Substitutions in a minibinder directed at ribose-phosphate diphosphokinase

The binder covered a surface of ribose-phosphate diphosphokinase where a largely polar β-strand ran beside helices bearing exposed hydrophobic side chains. Every structure and effect reported here was computed by a predictive model, not measured.

Target sequence: MPNIVLFSGSSHQDLSQRVADRLGLELGKVVTKKFSNQETSVEIGESVRGEDVYIIQSGCGEINDNLMELLIMINACKIASSSRVTASRAPISAKLVANMLSVAGADHIITMDLHASQIQGFFDIPVDNLYAEPAVLQWIRENITEWKNCIIVSPDAGGAKRVTSIADRLNVEFALIHKERKKANEVDRMVLVGDVKDRVAILVDDMADTCGTICHAADKLLSAGATKVYAILTHGIFSGPAISRINNASFEAVVVTNTIPQEDKMKHCSKIQVIDISMILAEAIRRTHNGESVSYLFSHVPL

Starting 79-residue binder: DDDDDRWRDAEGSFVLRLWIKLGDIDLPMRIPLNSFRQAKESLRRFRAGYRISRRKAREAGEDDDDEERYSFRYRITRE

Computed backbone of the complex, before any changes:
């Protein structure tokens, strides 16, 4: 049986180390260089011949740079005759990324909370889309004392399936916020469908970047009578004014997974709390290596 | 190409440099390899991917003749 060899790109070493620790492995040796002409070079520092290779690289920060690093690592391992190359990347936001991962030599992709627009035929190779929902449910039950008096809220109508799934599993109600579009020179307005009065409102979405929408949603929920507002997001990108907006908003907490590095952001925002998903990713890798189905992880947190 | 014939079976340190633009994606890469054959195989993979992605962009209505947004260049060197 081939051995697991786990490599980390430079974008999220902490997540990769947590996964390695969970699997009882050391991260494989790799050196990344960026040249003054903006070229990225990656050198794999050990043999991968005949091995089952997994590469973890977050889709955050300098997107082009981390994509180049991932592509080179995949290709280096494939050309060096590894038995299989699996790329773990979340989020994946562009269809052209999927093509490039495949042609570089990836045999399989693991991701989390993939956007629906990216699933439909963008991958010529198998993709396992993991879900944050089981970890989110566990976090809610363990960290929100009054969770039985909560309401799960989508900040837009497109999230209805996500919030109804969570609400059903907690046996609570859900609400939706949608923007009422105005003429070009008018401010969009938010309309709340559902009753949040005297409830703990929990906004849920797959990602937040600049956070304008979730902060506006929080204000709307409080004005409608919610007693507290949480936000729970799978991918906390938090670029531009995001941290400033969160600090000025009335969130009880803003909860994210560690698919994207959060340590530096937490230094400037005490409202950010992190759900570690490394055990989910480690179990997915173990199951993939052993030829087992990862479908158990769609509804359960391992261990 | 004269370099291709000279290096066909050569082993040693090779670098494939790729400069790929696909719309808003810009990928200037250096891929160190252990033989010319490996460099040619990597080049073949990335060129095929570029061609597929460019065709899909054209089918979606993008101007794939715009060299500021769509291009593929490469160079193989021996170190």
């Amino acid at each position: 049986m081939p051995n697991i060899v786990l490599f980390s790109g430079s974008s999220h070493q902490d997540l990769s180390q947590r996964v390695a620790d969970r699997l009882g492995l050391e991260l494989g040796k790799v050196v990344t260089k960026k040249f003054s002409n903006q070229e990225t070079s990656v050198e794999i520092g050990e043999s991968v011949r005949g091995e089952d290779v997994y590469i973890i690289q977050s889709g955050c920060g300098e997107i082009n740079d981390n994509l180049m690093e991932l592509l080179i690592m995949i290709n280096a391992c494939k050309i060096a005759s590894s038995s299989r190359v699996t790329a773990s990347r979340a989020p994946i936001s562009a269809k052209l990324v999927a093509n490039m991962l495949s042609v570089a030599g990836a045999d399989h992709i693991i991701t989390m909370d993939l956007h629906a627009s990216q699933i439909q035929g963008f991958f010529d190779i198998p993709v396992d889309n993991l879900y944050a929902e089981p970890a989110v449910l566990q976090w809610i039950r363990e960290n929100i004392t009054e969770w039985k008096n909560c309401i799960i809220v989508s900040p837009d109508a497109g999230g209805a399936k996500r919030v109804t799934s969570i609400a059903d599993r907690l046996n609570v109600e859900f609400a939706l916020i949608h923007k009422e579009r105005k003429k070009a020179n008018e401010v969009d307005r938010m309309v709340l469908v559902g009753d949040v009065k005297d409830r703990v409102a929990i906004l849920v979405d797959d990602m937040a970047d600049t956070c304008g929408t979730i902060c506006h949603a929080a204000d709307k929920l409080l004005s409608a009578g919610a007693t507290k507002v949480y936000a729970i997001l799978t991918h906390g990108i938090f670029s531009g004014p995001a941290i400033s907006r969160i600090n000025n908003a009335s969130f009880e907490a803003v909860v994210v997974t560690n698919t994207i590095p959060q340590e530096d952001k937490m230094k400037h925002c005490s409202k950010i709390q992190v759900i570690d998903i490394s055990m989910i990713l480690a179990e997915a890798i173990r199951r993939t290596h052993n030829g087992e189905s990862v479908s158990y992880l769609f509804s359960h947190v391992p261990l | 190409d004269d370099d291709d014939d000279r290096w066909r079976d050569a082993e040693g340190s090779f670098v494939l440099r790729l400069w790929i633009k696909l719309g808003d994606i810009d990928l200037p890469m250096r891929i160190p390899l252990n033989s010319f054959r490996q460099a040619k195989e990597s080049l073949r993979r990335f060129r095929a991917g570029y061609r597929i992605s460019r065709r899909k962009a054209r089918e979606a209505g993008e101007d794939d003749d715009d060299e500021e947004r769509y291009s593929f260049r490469y160079r193989i060197t021996r170190e």

All substitutions were in the binder. Each variant was built on, and compared with, the current lead, initially the starting design.

1. The binder carrying aspartate 26 to tyrosine, leucine 33 to tyrosine and glutamine 38 to leucine was predicted to bind far less well than the starting design. On the binder's second strand, Asp26 had grazed target Asn64 and Met68. Binder Leu33, on the same strand, and Gln38, on the second helix, had rested against target Ile79. The variant could not be placed reliably, and no single substitution could be blamed.

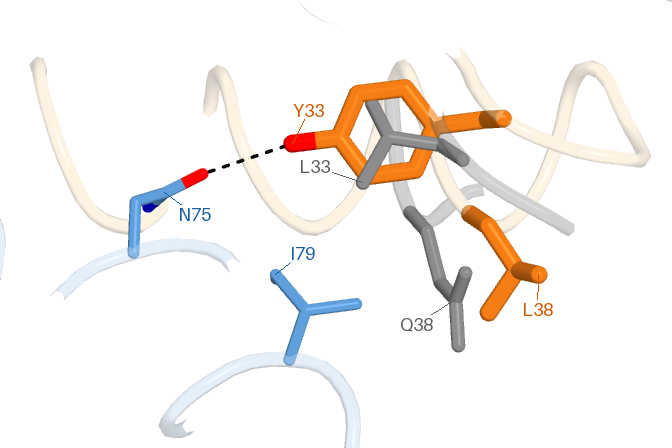
Leucine 33 to tyrosine and glutamine 38 to leucine beside target Asn75 and Ile79, with old side chains gray, new ones orange and target residues blue. Here and below, any dashes link polar atoms that lie close in one sampled model; the text goes by what most predictions agree on, which may be fewer bonds.

2. Predicted affinity after isoleucine 31 to tyrosine and serine 53 to aspartate was greatly reduced. Binder Ile31, on the second strand, had lain against target Ile72, and binder Ser53, on the second helix, had hydrogen-bonded to target Asn99. No dependable complex emerged. Either a bulky ring at an aliphatic contact or a new charge on the helix may have been unfavorable.

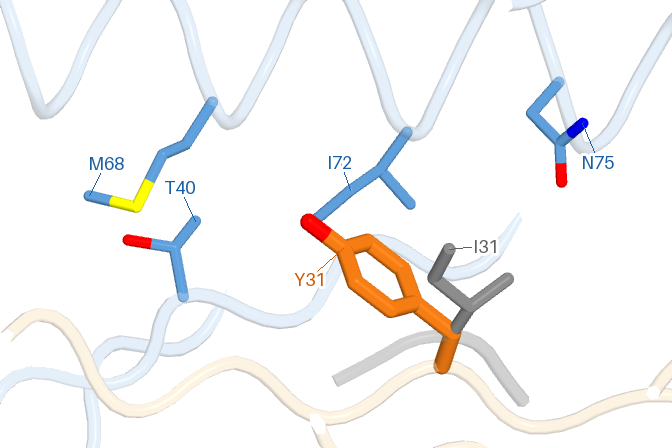
Isoleucine 31 to tyrosine, overlaid on the earlier design's pose, with target Thr40, Met68, Ile72 and Asn75.

3. Introducing leucine 33 to valine and serine 42 to histidine gave a decline in modelled binding. Binder Leu33 had contacted target Ile79, while Ser42, on the binder's second helix, had hydrogen-bonded to target Asn75. The new binding geometry was uncertain, but valine may have been too short, or histidine too large, to keep these interactions.

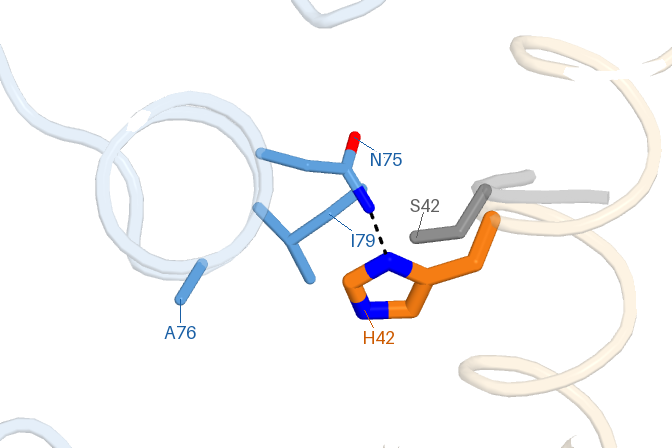
Serine 42 to histidine beside target Asn75, Ala76 and Ile79.

4. Per the model, leucine 22 to valine, proline 28 to asparagine and serine 53 to threonine together probably enhanced recognition of the target. On the binder's first strand, Leu22 had contacted target Met100, whereas Val22 only brushed target Leu96. Binder Asn28 kept proline's contact with target Glu39 and its backbone hydrogen bond with target Thr40, but lost target Gln38 and Met68. Binder Thr53 traded the hydrogen bond to target Asn99 for contact with target Leu96, which suited its added methyl group. Binder Ile25 and Leu27 also reached target Leu67 and Leu71, respectively. Removing proline may have regularized the second strand, although this was not tested alone. All three substitutions were carried forward.

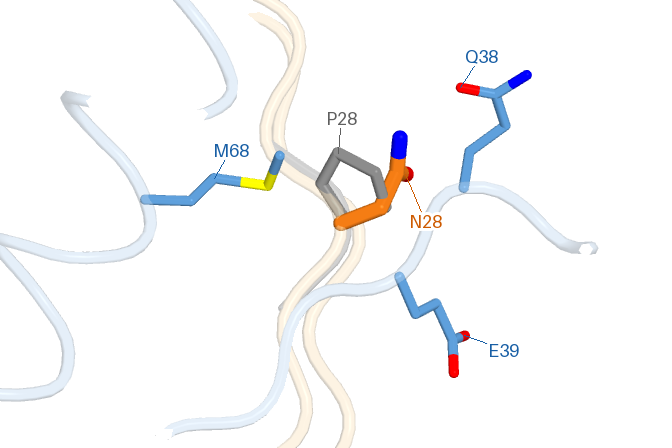
Proline 28 to asparagine beside target Gln38, Glu39 and Met68.

5. With leucine 27 to phenylalanine and lysine 56 to arginine, the binder likely ranked below the current lead in predicted binding. On the binder's second strand, Leu27 had sat among target Leu67, Met68 and Leu71, and on its second helix, Lys56 had hydrogen-bonded to target Asn99. The variant had no trustworthy placement, so its contacts offered no explanation.

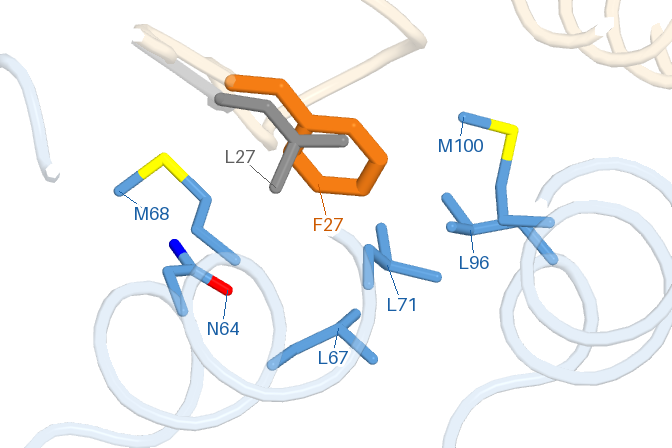
Leucine 27 to phenylalanine with target Asn64, Leu67, Met68, Leu71, Leu96 and Met100.

6. The binder carrying leucine 27 to phenylalanine and threonine 53 to alanine was predicted to outperform the current lead. Binder Phe27 kept leucine's partners and extended to target Val97 and Met100, plausibly filling the hydrophobic space between the target helices more completely. Binder Ala53 only skimmed target Leu96, against which threonine had rested. Binder Val22 and Ile25 gained target Val97, while binder Ile25 and Met29 lost target Leu67 and Leu71, respectively. Both substitutions were carried forward. The contrast with variant 5 suggested that Arg56 had been harmful there, or that Ala53 helped here.

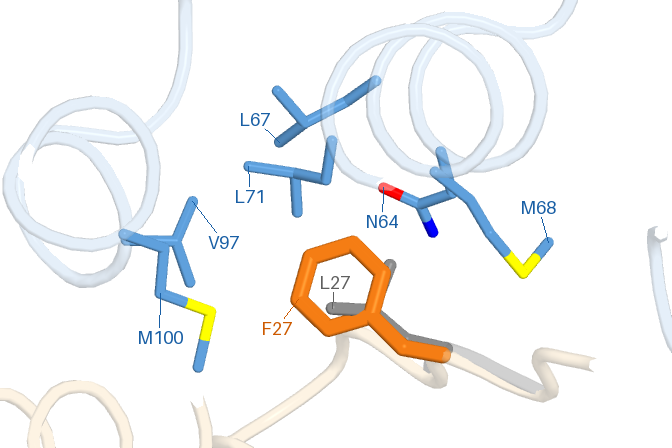
Leucine 27 to phenylalanine with target Asn64, Leu67, Met68, Leu71, Val97 and Met100.

7. Computed affinity after glutamate 41 to valine and alanine 57 to methionine was sharply reduced. On the binder's second helix, Glu41 had touched target Ile79 and Ala57 target Leu96. No reliable arrangement was obtained. Valine is a poor helix former, and methionine may have crowded a space suited to alanine.

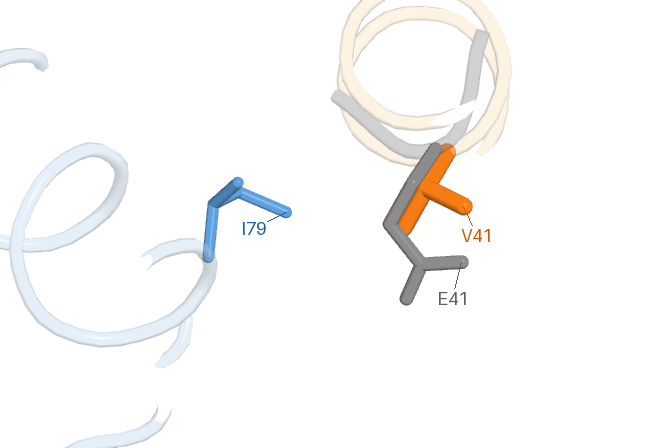
Glutamate 41 to valine beside target Ile79.

8. Introducing tyrosine 50 to leucine gave a large decline in predicted binding. Tyr50, on the binder's second helix, had made only marginal contact with target Met100, and leucine found no consistent partner. Binder Phe46 gained target Met100 and the binder Gly49 backbone bonded to target Asn99, but binder Val22 lost target Val97 and binder Lys56 lost its bond to Asn99. These exchanges did not explain the size of the effect; the ring may have supported the binder's own fold.

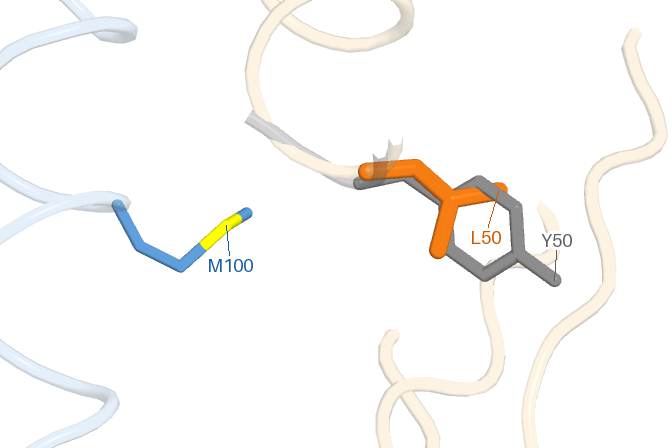
Tyrosine 50 to leucine beside target Met100.

9. Per the model, aspartate 26 to tyrosine, methionine 29 to phenylalanine and isoleucine 31 to alanine probably impaired recognition severely. Along the binder's second strand, Asp26 had grazed target Asn64, Met29 had covered target Met68 and Ile72, and Ile31 had also met Ile72. The variant's position was unresolved. A rigid ring at 29 or a shortened side chain at 31 could have spoiled the fit, although Tyr26 was also shared with variant 1.

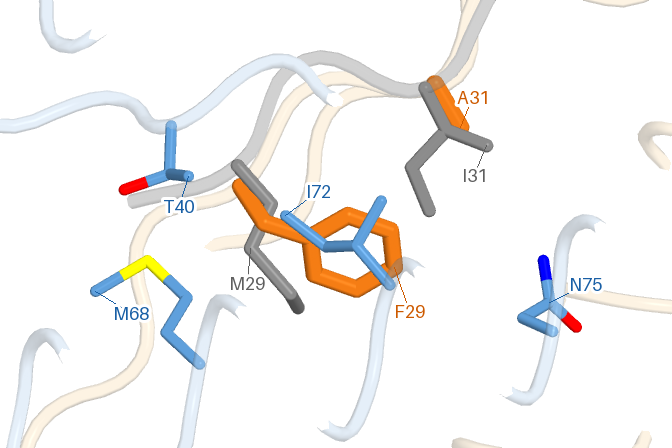
Methionine 29 to phenylalanine and isoleucine 31 to alanine with target Thr40, Met68, Ile72 and Asn75.

10. With isoleucine 31 to tryptophan, the binder likely ranked below the current lead in modelled affinity. Binder Trp31 retained target Ile72 and added contact and a hydrogen bond with target Asn75, and binder Phe46 gained target Met100. However, binder Val22, Arg45 and Lys56 lost their respective interactions with target Val97, Lys78 and Asn99. The large indole may have made local gains by shifting the wider interface.

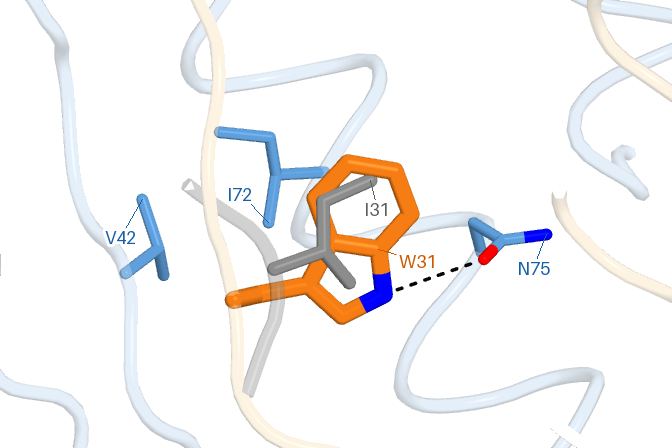
Isoleucine 31 to tryptophan beside target Val42, Ile72 and Asn75.

11. The binder carrying methionine 29 to glutamine and alanine 53 to leucine was predicted to fall far short of the current lead. Binder Met29 had lain across target Met68 and Ile72, and binder Ala53 had lightly touched target Leu96. No credible binding mode was found. A polar amide may have suited the hydrophobic patch poorly, or leucine may have lacked room.

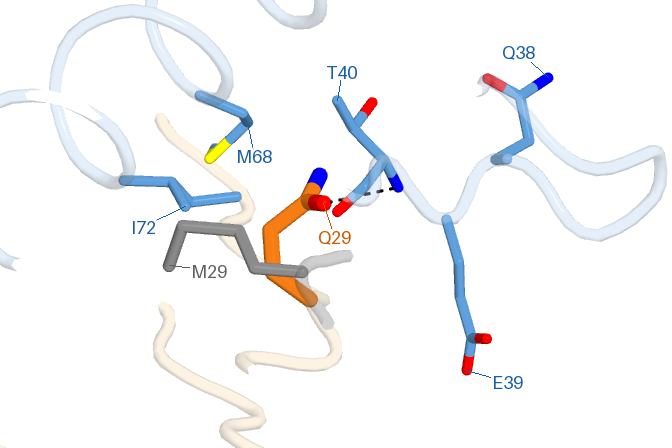
Methionine 29 to glutamine with target Gln38, Glu39, Thr40, Met68 and Ile72.

12. Expected affinity after arginine 45 to glutamate and lysine 56 to leucine was much reduced. On the binder's second helix, Arg45 had lain against target Val103 and the like-charged Lys78, and had hydrogen-bonded to the Val103 backbone. Binder Lys56 had bonded to target Asn99. The variant could not be positioned with certainty. Glutamate might have complemented target Lys78, but neither new side chain could donate those hydrogen bonds, which may have mattered more.

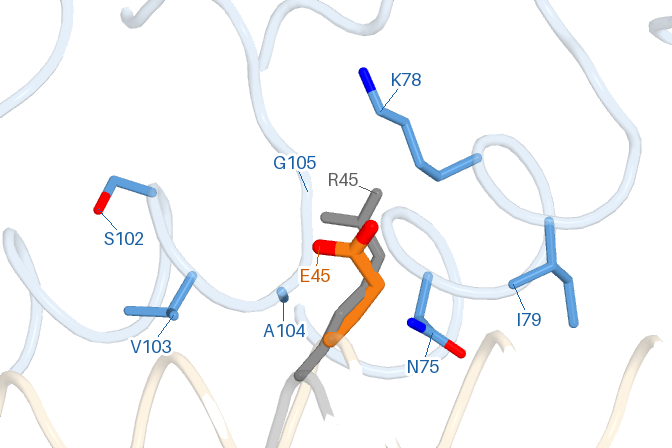
Arginine 45 to glutamate with target Asn75, Lys78, Ile79 and Ser102 through Gly105.

13. Introducing isoleucine 25 to leucine gave an improvement in predicted binding. On the binder's second strand, Leu25 kept target Asn64 and Val97 but gave up target Ala94. Binder Phe27, Met29 and Arg45 gained target Asn64, Leu71 and Ala104, respectively, while binder Arg30 and Ile31 ceased to rest against target Ser41 and Ile72. Moving the side-chain branch away from the backbone may have let the strand settle better against the target helices. The substitution was carried forward.

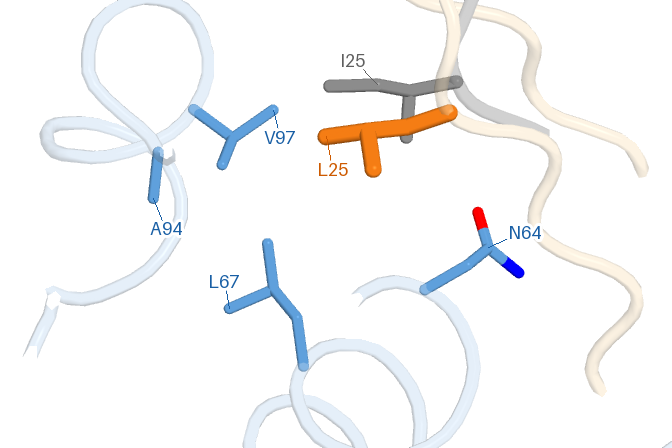
Isoleucine 25 to leucine with target Asn64, Leu67, Ala94 and Val97.

14. Per the model, arginine 17 to leucine probably impaired recognition greatly. Arg17, on the binder's first strand, had formed a salt bridge with target Glu39, which leucine scarcely reached. Binder Trp19 also lost its hydrogen bond to that glutamate, although binder Arg30 regained target Ser41. Depriving the carboxylate of these polar partners was the likely cause.

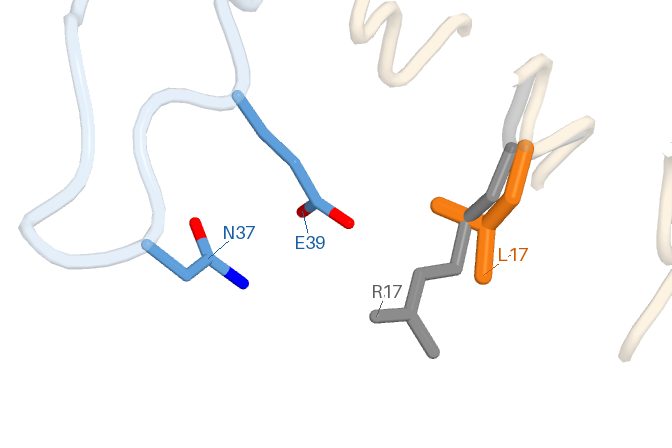
Arginine 17 to leucine beside target Asn37 and Glu39.

Variant 13 was the best design overall. It differed from the start by Val22, Leu25, Phe27, Asn28 and Ala53, and was predicted to bind far better, with a confidently modelled interface.

Final binder sequence: DDDDDRWRDAEGSFVLRLWIKVGDLDFNMRIPLNSFRQAKESLRRFRAGYRIARRKAREAGEDDDDEERYSFRYRITRE

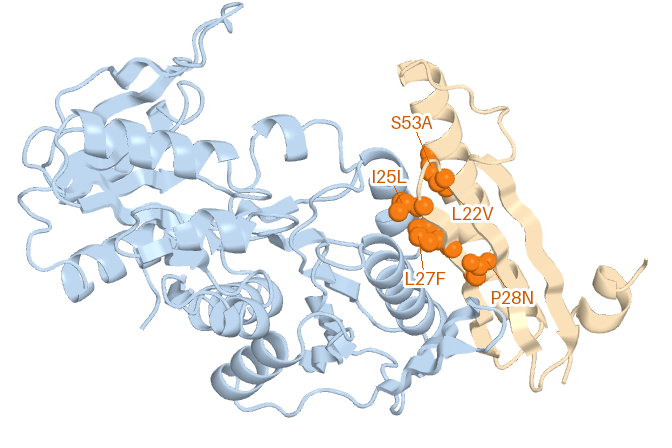
The final complex, with the target pale blue, the binder pale orange and side chains that differ from the start as orange spheres.

Overall, the predictions favored a binder strand whose backbone paired with target Thr40 through positions 28 and 30, with binder Arg17, Trp19 and Arg30 supplying charge and hydrogen bonds to target Glu39. Against the target helices, they favored hydrophobic side chains: leucine at binder position 25, phenylalanine at 27 and 46, and methionine at 29. Hydrogen-bond donors at binder positions 42, 45 and 56 engaged target Asn75, the Val103 backbone and Asn99, and position 53 stayed small. Of the retained substitutions, only Leu25 was tested alone. Single substitutions argued against leucine in place of binder Arg17 or Tyr50, and against tryptophan at 31. Combined substitutions argued, less firmly, against tyrosine at 26, glutamine or phenylalanine at 29, bulk or charge at 53, and replacing the donors at 42, 45 and 56.